# Side-chain changes in a minibinder against a Brevibacillus effector binding protein

The starting design was a 73-residue, three-helix minibinder, modelled with its second and third helices against a transcription activator effector binding protein from Brevibacillus. All structures and binding outcomes described here were computed, and none was measured.

Target sequence (possibly one domain of the protein): MEPTYVFQDALYIKGIAARTTNEREARGEGKIPGLWERFFTTDVSGRAKAVKNPHLTYTLYANYENGAAGEYTVLIGHESEAGEAEEGMEVISVPAAKYAVFTSERGPVGAVVTEAWKRIWEWSATSQERRTFTGDFELYDARDFDPQNAVVRIYVAVE

Starting binder: SLEEALSLFGGPFGGIAFGAGYKAYRYRKSTDPEEKERLSEEIKKQKEENKKLVKELYEFAEDLIERIRERKQ

Predicted complex (target, then binder):
Amino acid sequence: MEPTYVFQDALYIKGIAARTTNEREARGEGKIPGLWERFFTTDVSGRAKAVKNPHLTYTLYANYENGAAGEYTVLIGHESEAGEAEEGMEVISVPAAKYAVFTSERGPVGAVVTEAWKRIWEWSATSQERRTFTGDFELYDARDFDPQNAVVRIYVAVE
Amino acid sequence: SLEEALSLFGGPFGGIAFGAGYKAYRYRKSTDPEEKERLSEEIKKQKEENKKLVKELYEFAEDLIERIRERKQ
Repeated sequence: MEPTYVFQDALYIKGIAARTTNEREARGEGKIPGLWERFFTTDVSGRAKAVKNPHLTYTLYANYENGAAGEYTVLIGHESEAGEAEEGMEVISVPAAKYAVFTSERGPVGAVVTEAWKRIWEWSATSQERRTFTGDFELYDARDFDPQNAVVRIYVAVE
Repeated sequence: SLEEALSLFGGPFGGIAFGAGYKAYRYRKSTDPEEKERLSEEIKKQKEENKKLVKELYEFAEDLIERIRERKQ
């Protein structure tokens, strides 16, 4: 399915972060499962101040070392105002960009996000659009979220 | 190779990891022995499902790379 395109002004995303690689995550040596656990157990949403649209949770992929081949930062959190982060949290600035926006099918969150990324990879391999790796994110809307029946939007930065 | 395939496509494991992280949180929070036993079983099932999803991603990425190479030759 073809994406829709939007232009989005610069964002600040505040939350908890870890540095990892796709290879590390795939081998079970990754940081992301623990980061999600910490997100809930340490109440990141309740502790983060000056957040915008707190019902939207971002999984932000940023600060790519070598595009998809190297390390990147994953941050789980919320859009915020610029400024200092609370203890144990970080703020990442995401530059203004055009995004290709993909909406997942409805279903178990792991399965539908996996399928959506497969569509994104196929699209990226065949599209004239170029990924910039300036910040990509998955959006989860708590107002309508059931992990067994989820729809997730994925924003992929392009030129 | 697998490393090459993963490096070309980038793809966050956030969605795959979400379910496991949430269940682990619920397990640690629970004080009900029956709920903890049920969550322990669900965590095992989620880990097996996650392995399948990761394998699915690997196989898809390698297949996609091969299709790209065939089109460029």

Binder helix 2 ran across target I32, W36 and F40, with the backbone of binder G14 hydrogen-bonded to target W36 and Y61. Helix 3 followed the target helix bearing K118, W121 and E122, and the loop after helix 1 also met target W121. Each candidate was made from, and compared with, the best design at that point, called the current lead.

1. F13Y/G14S changed a helix 2 ring lying against target N22 and E25 and the glycine bonded to target W36 and Y61. Predicted affinity was essentially unchanged. Y13 kept the same neighbors, and S14 added hydrogen bonds to target W36 and T59, which perhaps only repaid the cost of removing water from its hydroxyl.

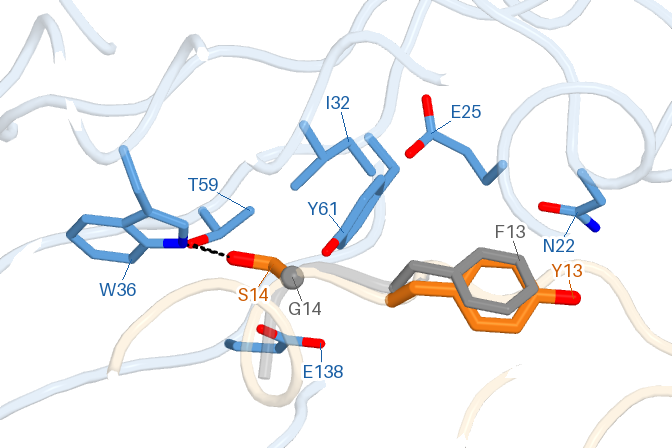
F13Y/G14S near target N22, E25, W36 and T59, with old side chains gray, new ones orange and target residues blue. Each close-up shows one of several predicted models, with close polar atoms joined by dashes; a bond that most other predictions lack is treated as absent in the text.

2. L6F/R71M replaced a helix 1 leucine touching target N22 and a helix 3 arginine with no stable partner. Computed binding held level. F6 also reached target A26 and W121, but the wider contact brought no evident benefit.

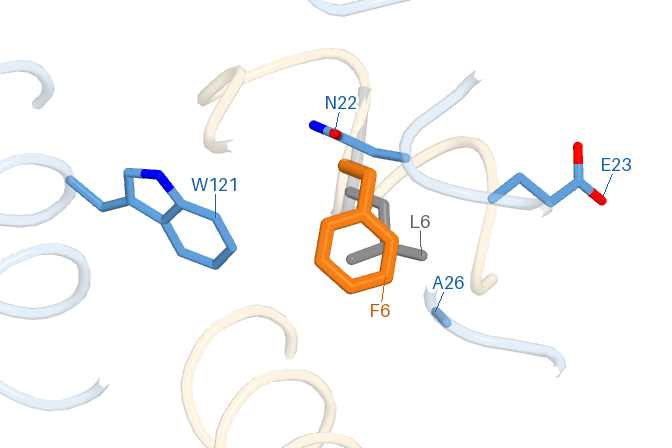
L6F beside target N22, A26 and W121.

3. G21K added a side chain where helix 2 only grazed target W36 and E37. The calculation had no clear preference. K21 lay against target P33 and W36 and formed a salt bridge with E37, while binder R28 lost its own bridge to that glutamate, suggesting an even trade.

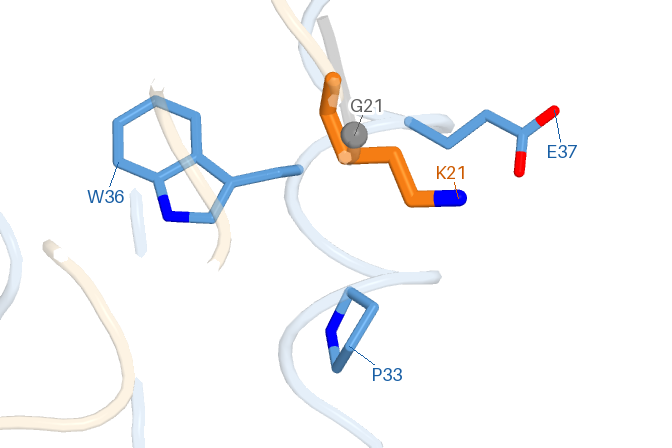
G21K with target P33, W36 and E37.

4. P12I/L64S altered the helix 2 proline resting on target W117 and a helix 3 leucine contacting target W121, E122 and A125. Predicted affinity decreased. The binder could not be placed reliably, so contacts offered no explanation, though losing either proline's rigidity or leucine's nonpolar surface could have mattered.

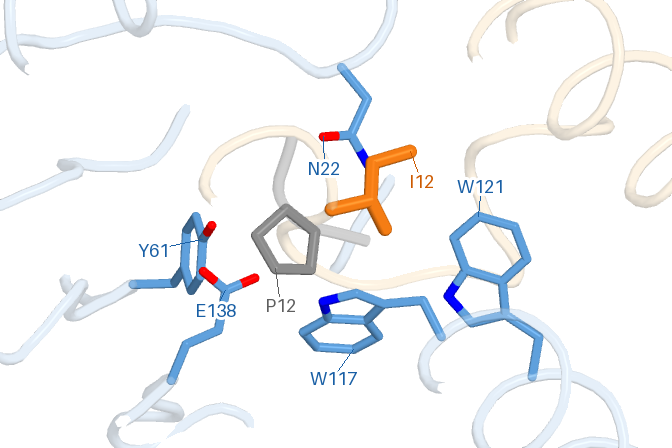
P12I near target Y61, W117 and W121.

5. V54N/L64D changed the same leucine and a helix 3 valine touching target A26. The pair was strongly disfavored by the calculation, and the binding geometry was again uncertain. Aspartate beside target W121 and E122 might both sacrifice packing and repel the glutamate, but its effect was not separated from that of V54N.

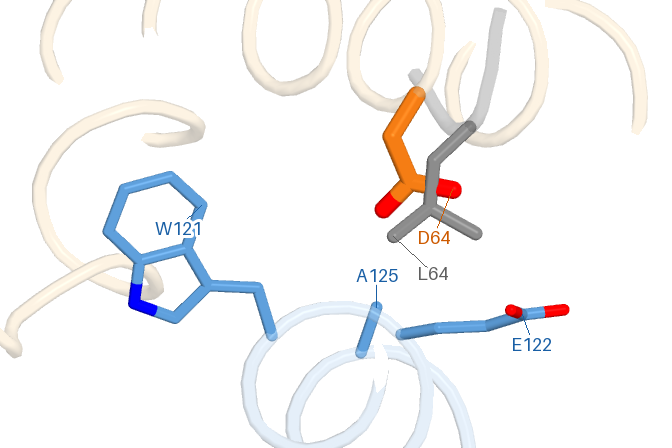
L64D with target W121, E122 and A125.

6. G11L/G14Y enlarged a loop glycine skimming target N22, Y72 and W117, and the glycine bonded to target W36 and Y61. Computed binding stayed about the same. L11 settled against target Y61 and W117, whereas Y14 lost the backbone hydrogen bonds and made only glancing contact. Gain and loss may have cancelled.

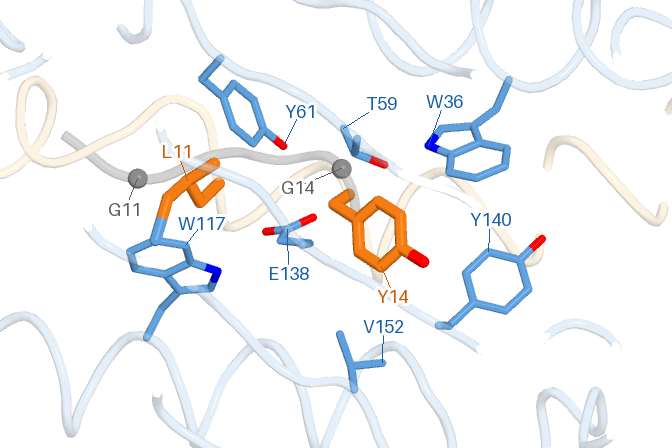
G11L/G14Y among target W36, T59, Y61 and W117.

7. F18L replaced a helix 2 ring lodged among target W36, F40, V109 and F145. Predicted affinity increased, and this candidate became the current lead. L18 contacted target W36, Y140 and F145, and binder Y22 reached target P147, although the salt bridge from binder R28 lapsed. A smaller, branched side chain probably fitted this aromatic pocket more comfortably.

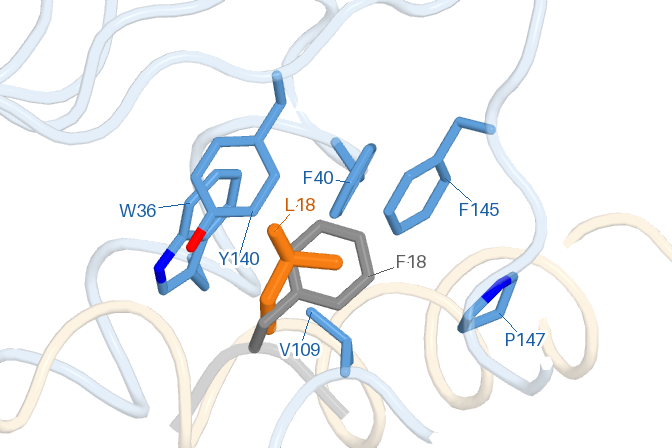
F18L among target W36, F40, Y140 and F145.

8. I16S/R71T changed two lightly engaged residues, I16 in helix 2 near target G110, V113 and T114, and R71 near target A125 and T126. Computed binding went down. S16 brushed only target G110, and T71 had no lasting contact. Isoleucine may have supplied useful nonpolar cover or helix stability, though neither change was tested alone.

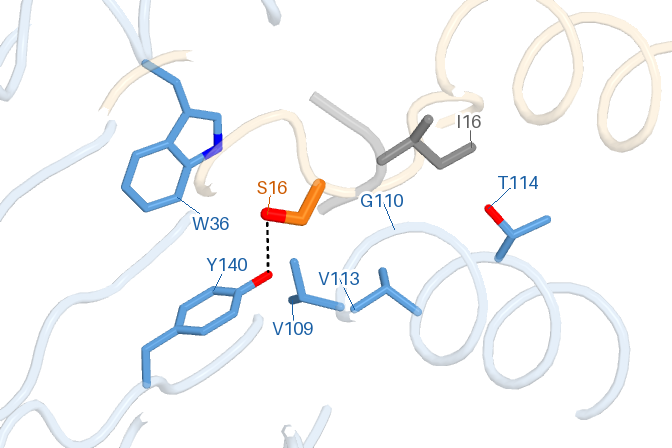
I16S near target G110, V113 and T114.

9. F13Y/Y22W exchanged helix 2 aromatics, the first against target N22 and E25, the second against target F40 and P147. This was expected neither to help nor to hurt. Both new rings kept those partners, consistent with some freedom in the choice of aromatic.

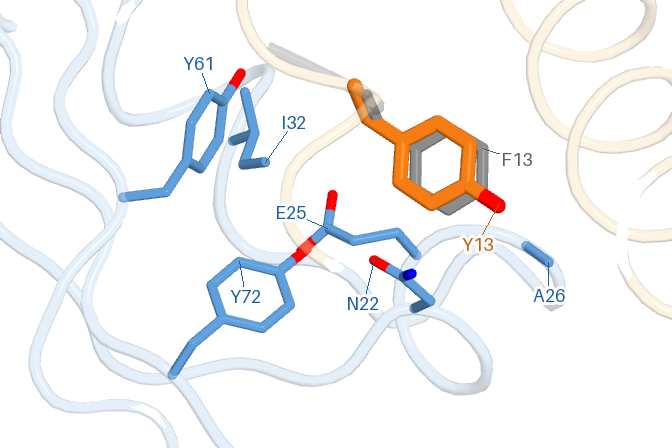
F13Y beside target N22, E25 and A26.

10. F13Y/F60Q paired the same change beside target N22 and E25 with replacement of a helix 3 ring lying on target K118 and W121. It was predicted to destabilize the complex. Q60 hydrogen-bonded to the backbone of target K118 but left W121, and binder L64 and I68 lost target A125. Since F13Y had appeared in neutral candidates, reduced helix 3 packing was the likelier cause.

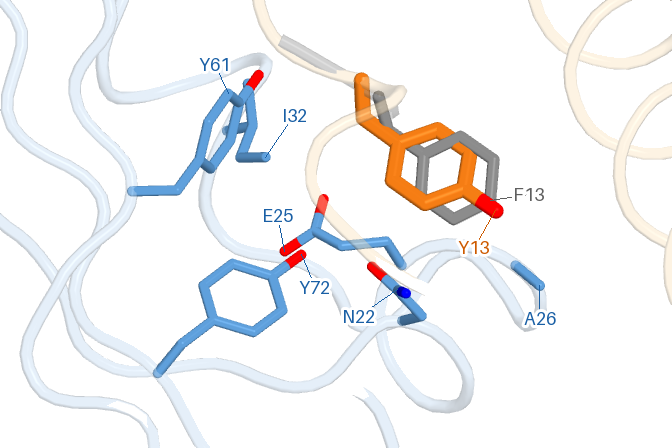
F13Y with target N22, E25 and I32.

11. G14A/R28K changed the glycine bonded to target W36 and Y61 and a helix 2 arginine then touching target T41. The calculation favored the pair, and both were carried forward. A14 kept the backbone bonds and added packing against target T59, while K28 restored the salt bridge to target E37. A small space filled, the recovered charge pair, or both could explain the gain.

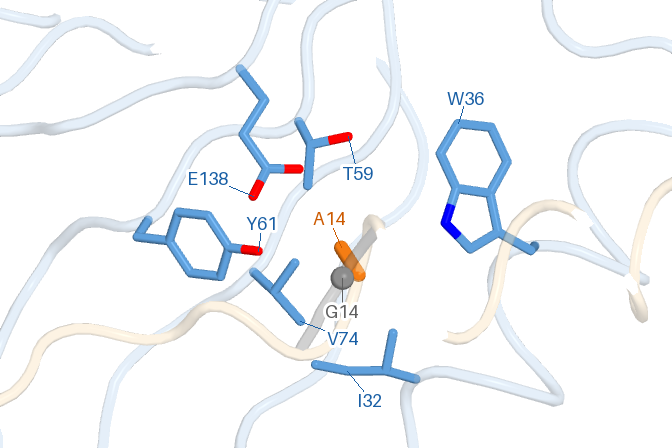
G14A among target W36, T59 and Y61.

12. E3K/A17N replaced a helix 1 glutamate lacking steady target contact and a helix 2 alanine against target I32 and P33. Predicted affinity hardly moved. K3 grazed target E23, and N17 kept target P33 but lost I32, apparently minor differences overall.

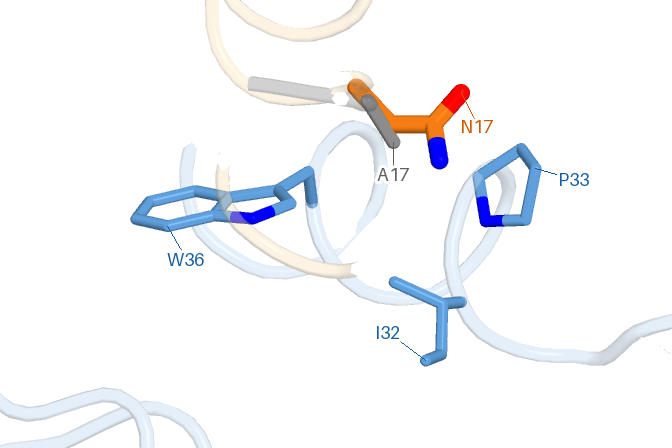
A17N with target I32, P33 and W36.

13. A24R/K45E changed a helix 2 alanine touching target E37 and a helix 3 lysine outside the interface. Computed binding went up, making this the current lead. The contacts did not show why, as R24 still simply lay against target E37 and E45 had no target partner. Positive charge near the target glutamate may have contributed.

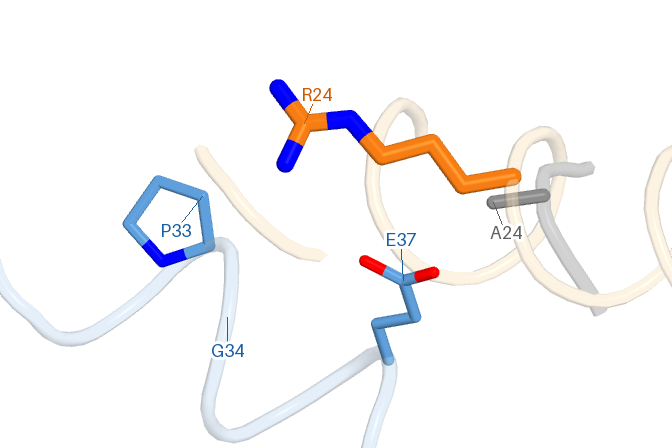
A24R near target P33, G34 and E37.

14. L6M/A14L altered a leucine by then only brushing target N22 and the alanine seated against target T59 and Y61. The pair was expected to hurt. M6 rested on target N22 and L14 extended to target I32, V74 and I76, but binder G11 lost its backbone bond to target W117. Bulk pushed into this pocket may have displaced the neighboring loop.

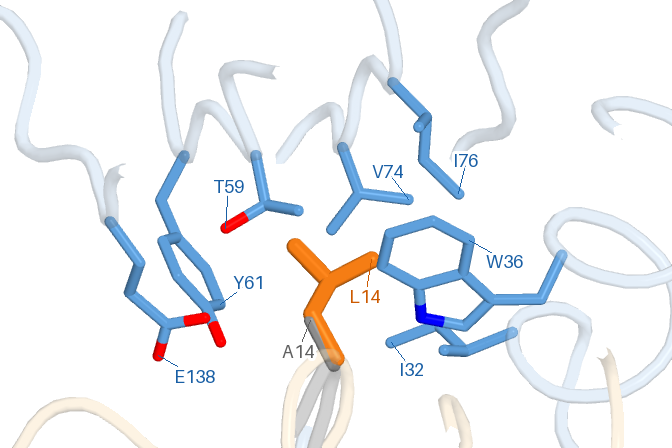
A14L among target I32, T59, Y61, V74 and I76.

15. F13L/A14E changed that alanine again, along with the ring against target N22, E25 and A26. Predicted affinity decreased sharply. L13 touched target E25 and I32, while E14 sat among target I32, T59, Y61 and V74, hydrogen-bonding to W36 but no longer to Y61. Burying a charge in largely nonpolar surroundings was a plausible cause, though not an isolated one.

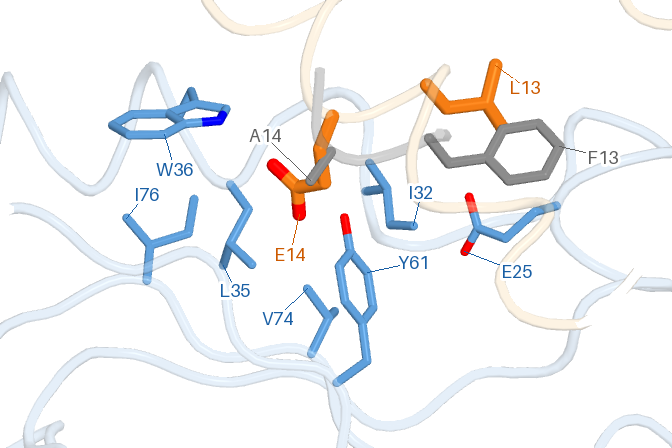
F13L/A14E with target E25, I32, W36 and Y61.

16. G15K/Y25S replaced, in helix 2, a glycine loosely facing target V109, G110, V113, E138 and Y140 and a tyrosine on target F40 and T41. Computed binding went down steeply. K15 formed a salt bridge with target E138 and a hydrogen bond with T59 while pressing on W36 and V113, and S25 lost target T41. Lysine burial, loss of the ring, or both may have outweighed the new bonds.

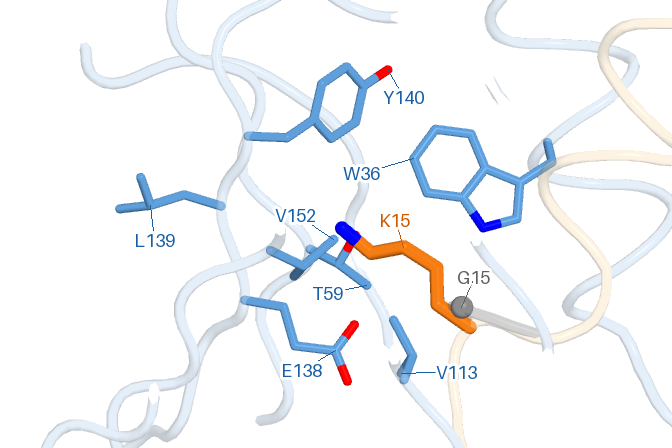
G15K among target W36, T59, V113 and E138.

17. I16Q/R67Y changed the isoleucine skimming target G110 and T114 and the helix 3 arginine paired with target E122. The candidate was predicted to destabilize the complex greatly. Q16 hydrogen-bonded to target T114, but Y67 found no steady partner. The broken salt bridge and a polar residue at position 16 were both possible causes.

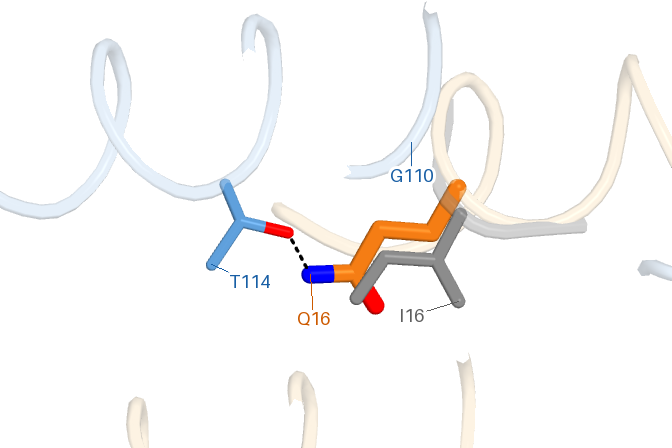
I16Q beside target G110 and T114.

18. F13A removed the ring lying against target N22, E25 and A26. Predicted affinity remained similar. A13 touched target W117, and binder P12 moved from that residue to target I32 and Y61, so local rearrangement may have compensated.

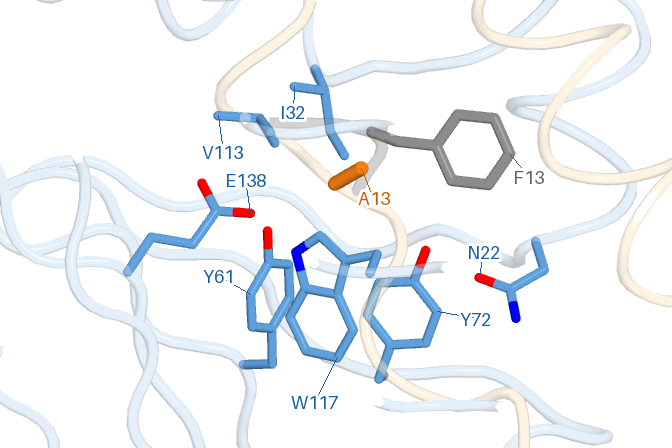
F13A with target N22, I32, Y61 and W117.

19. F9G/L57V trimmed a loop residue that touched target W121 and bonded through its backbone to N22, and a helix 3 leucine on target T114, K118 and W121. The pair was predicted to stabilize the complex and was kept. G9 made backbone hydrogen bonds to target W121 and R131, and V57 retained only target W121. Glycine's flexibility, less crowding around the tryptophan, or both may have let the loop settle closer.

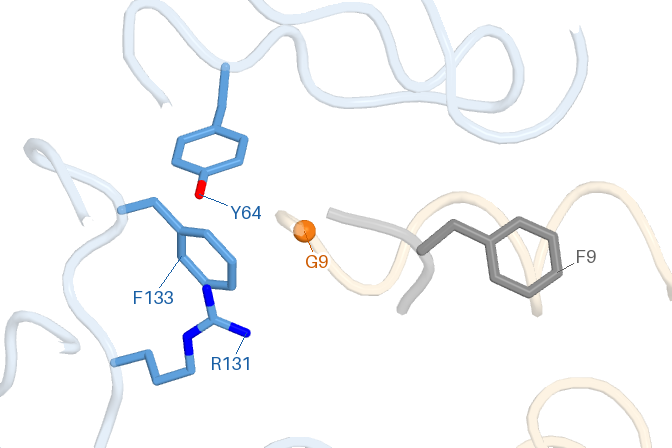
F9G near target Y64, R131 and F133, with the old binder superposed on the new pose.

The best design combined F9G/G14A/F18L/A24R/R28K/K45E/L57V. The calculation favored it far above the start and modelled its interface with confidence.

Final binder: SLEEALSLGGGPFAGIALGAGYKRYRYKKSTDPEEKERLSEEIKEQKEENKKLVKEVYEFAEDLIERIRERKQ

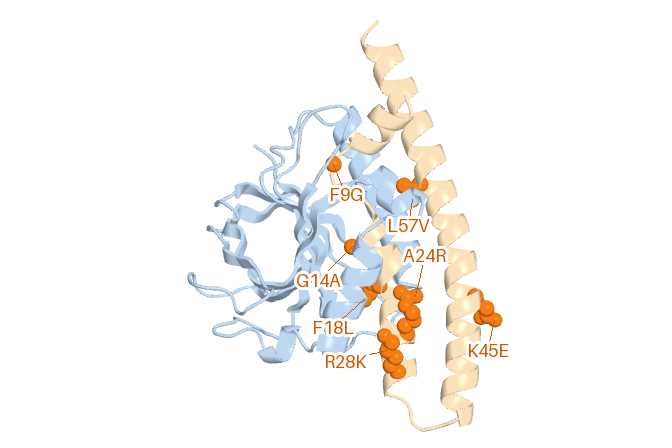
The final complex, with the target pale blue, the binder pale orange and side chains that differ from the start as orange spheres.

Overall, the predictions favored a close fit over added bulk. In binder helix 2, they preferred alanine at 14, with its backbone bonded to target W36, and leucine at 18 in the aromatic pocket, the only gain traced to a single change. The favored design kept P12 against target W117, glycine at 15, nonpolar I16 and aromatics at 22 and 25 over target F40, and placed basic residues at 24 and 28 near target E37. Position 13 tolerated both tyrosine and alanine.

Around target W121, the predictions favored a glycine-rich loop offering backbone hydrogen bonds and nonpolar side chains at binder 57, 60 and 64, with R67 paired to target E122. They argued against leucine or glutamate at 14, lysine at 15, polar residues at 16, 60 or 64, and loss of R67, although each of these warnings came from paired changes. Extra hydrogen bonds or salt bridges did not reliably raise predicted affinity.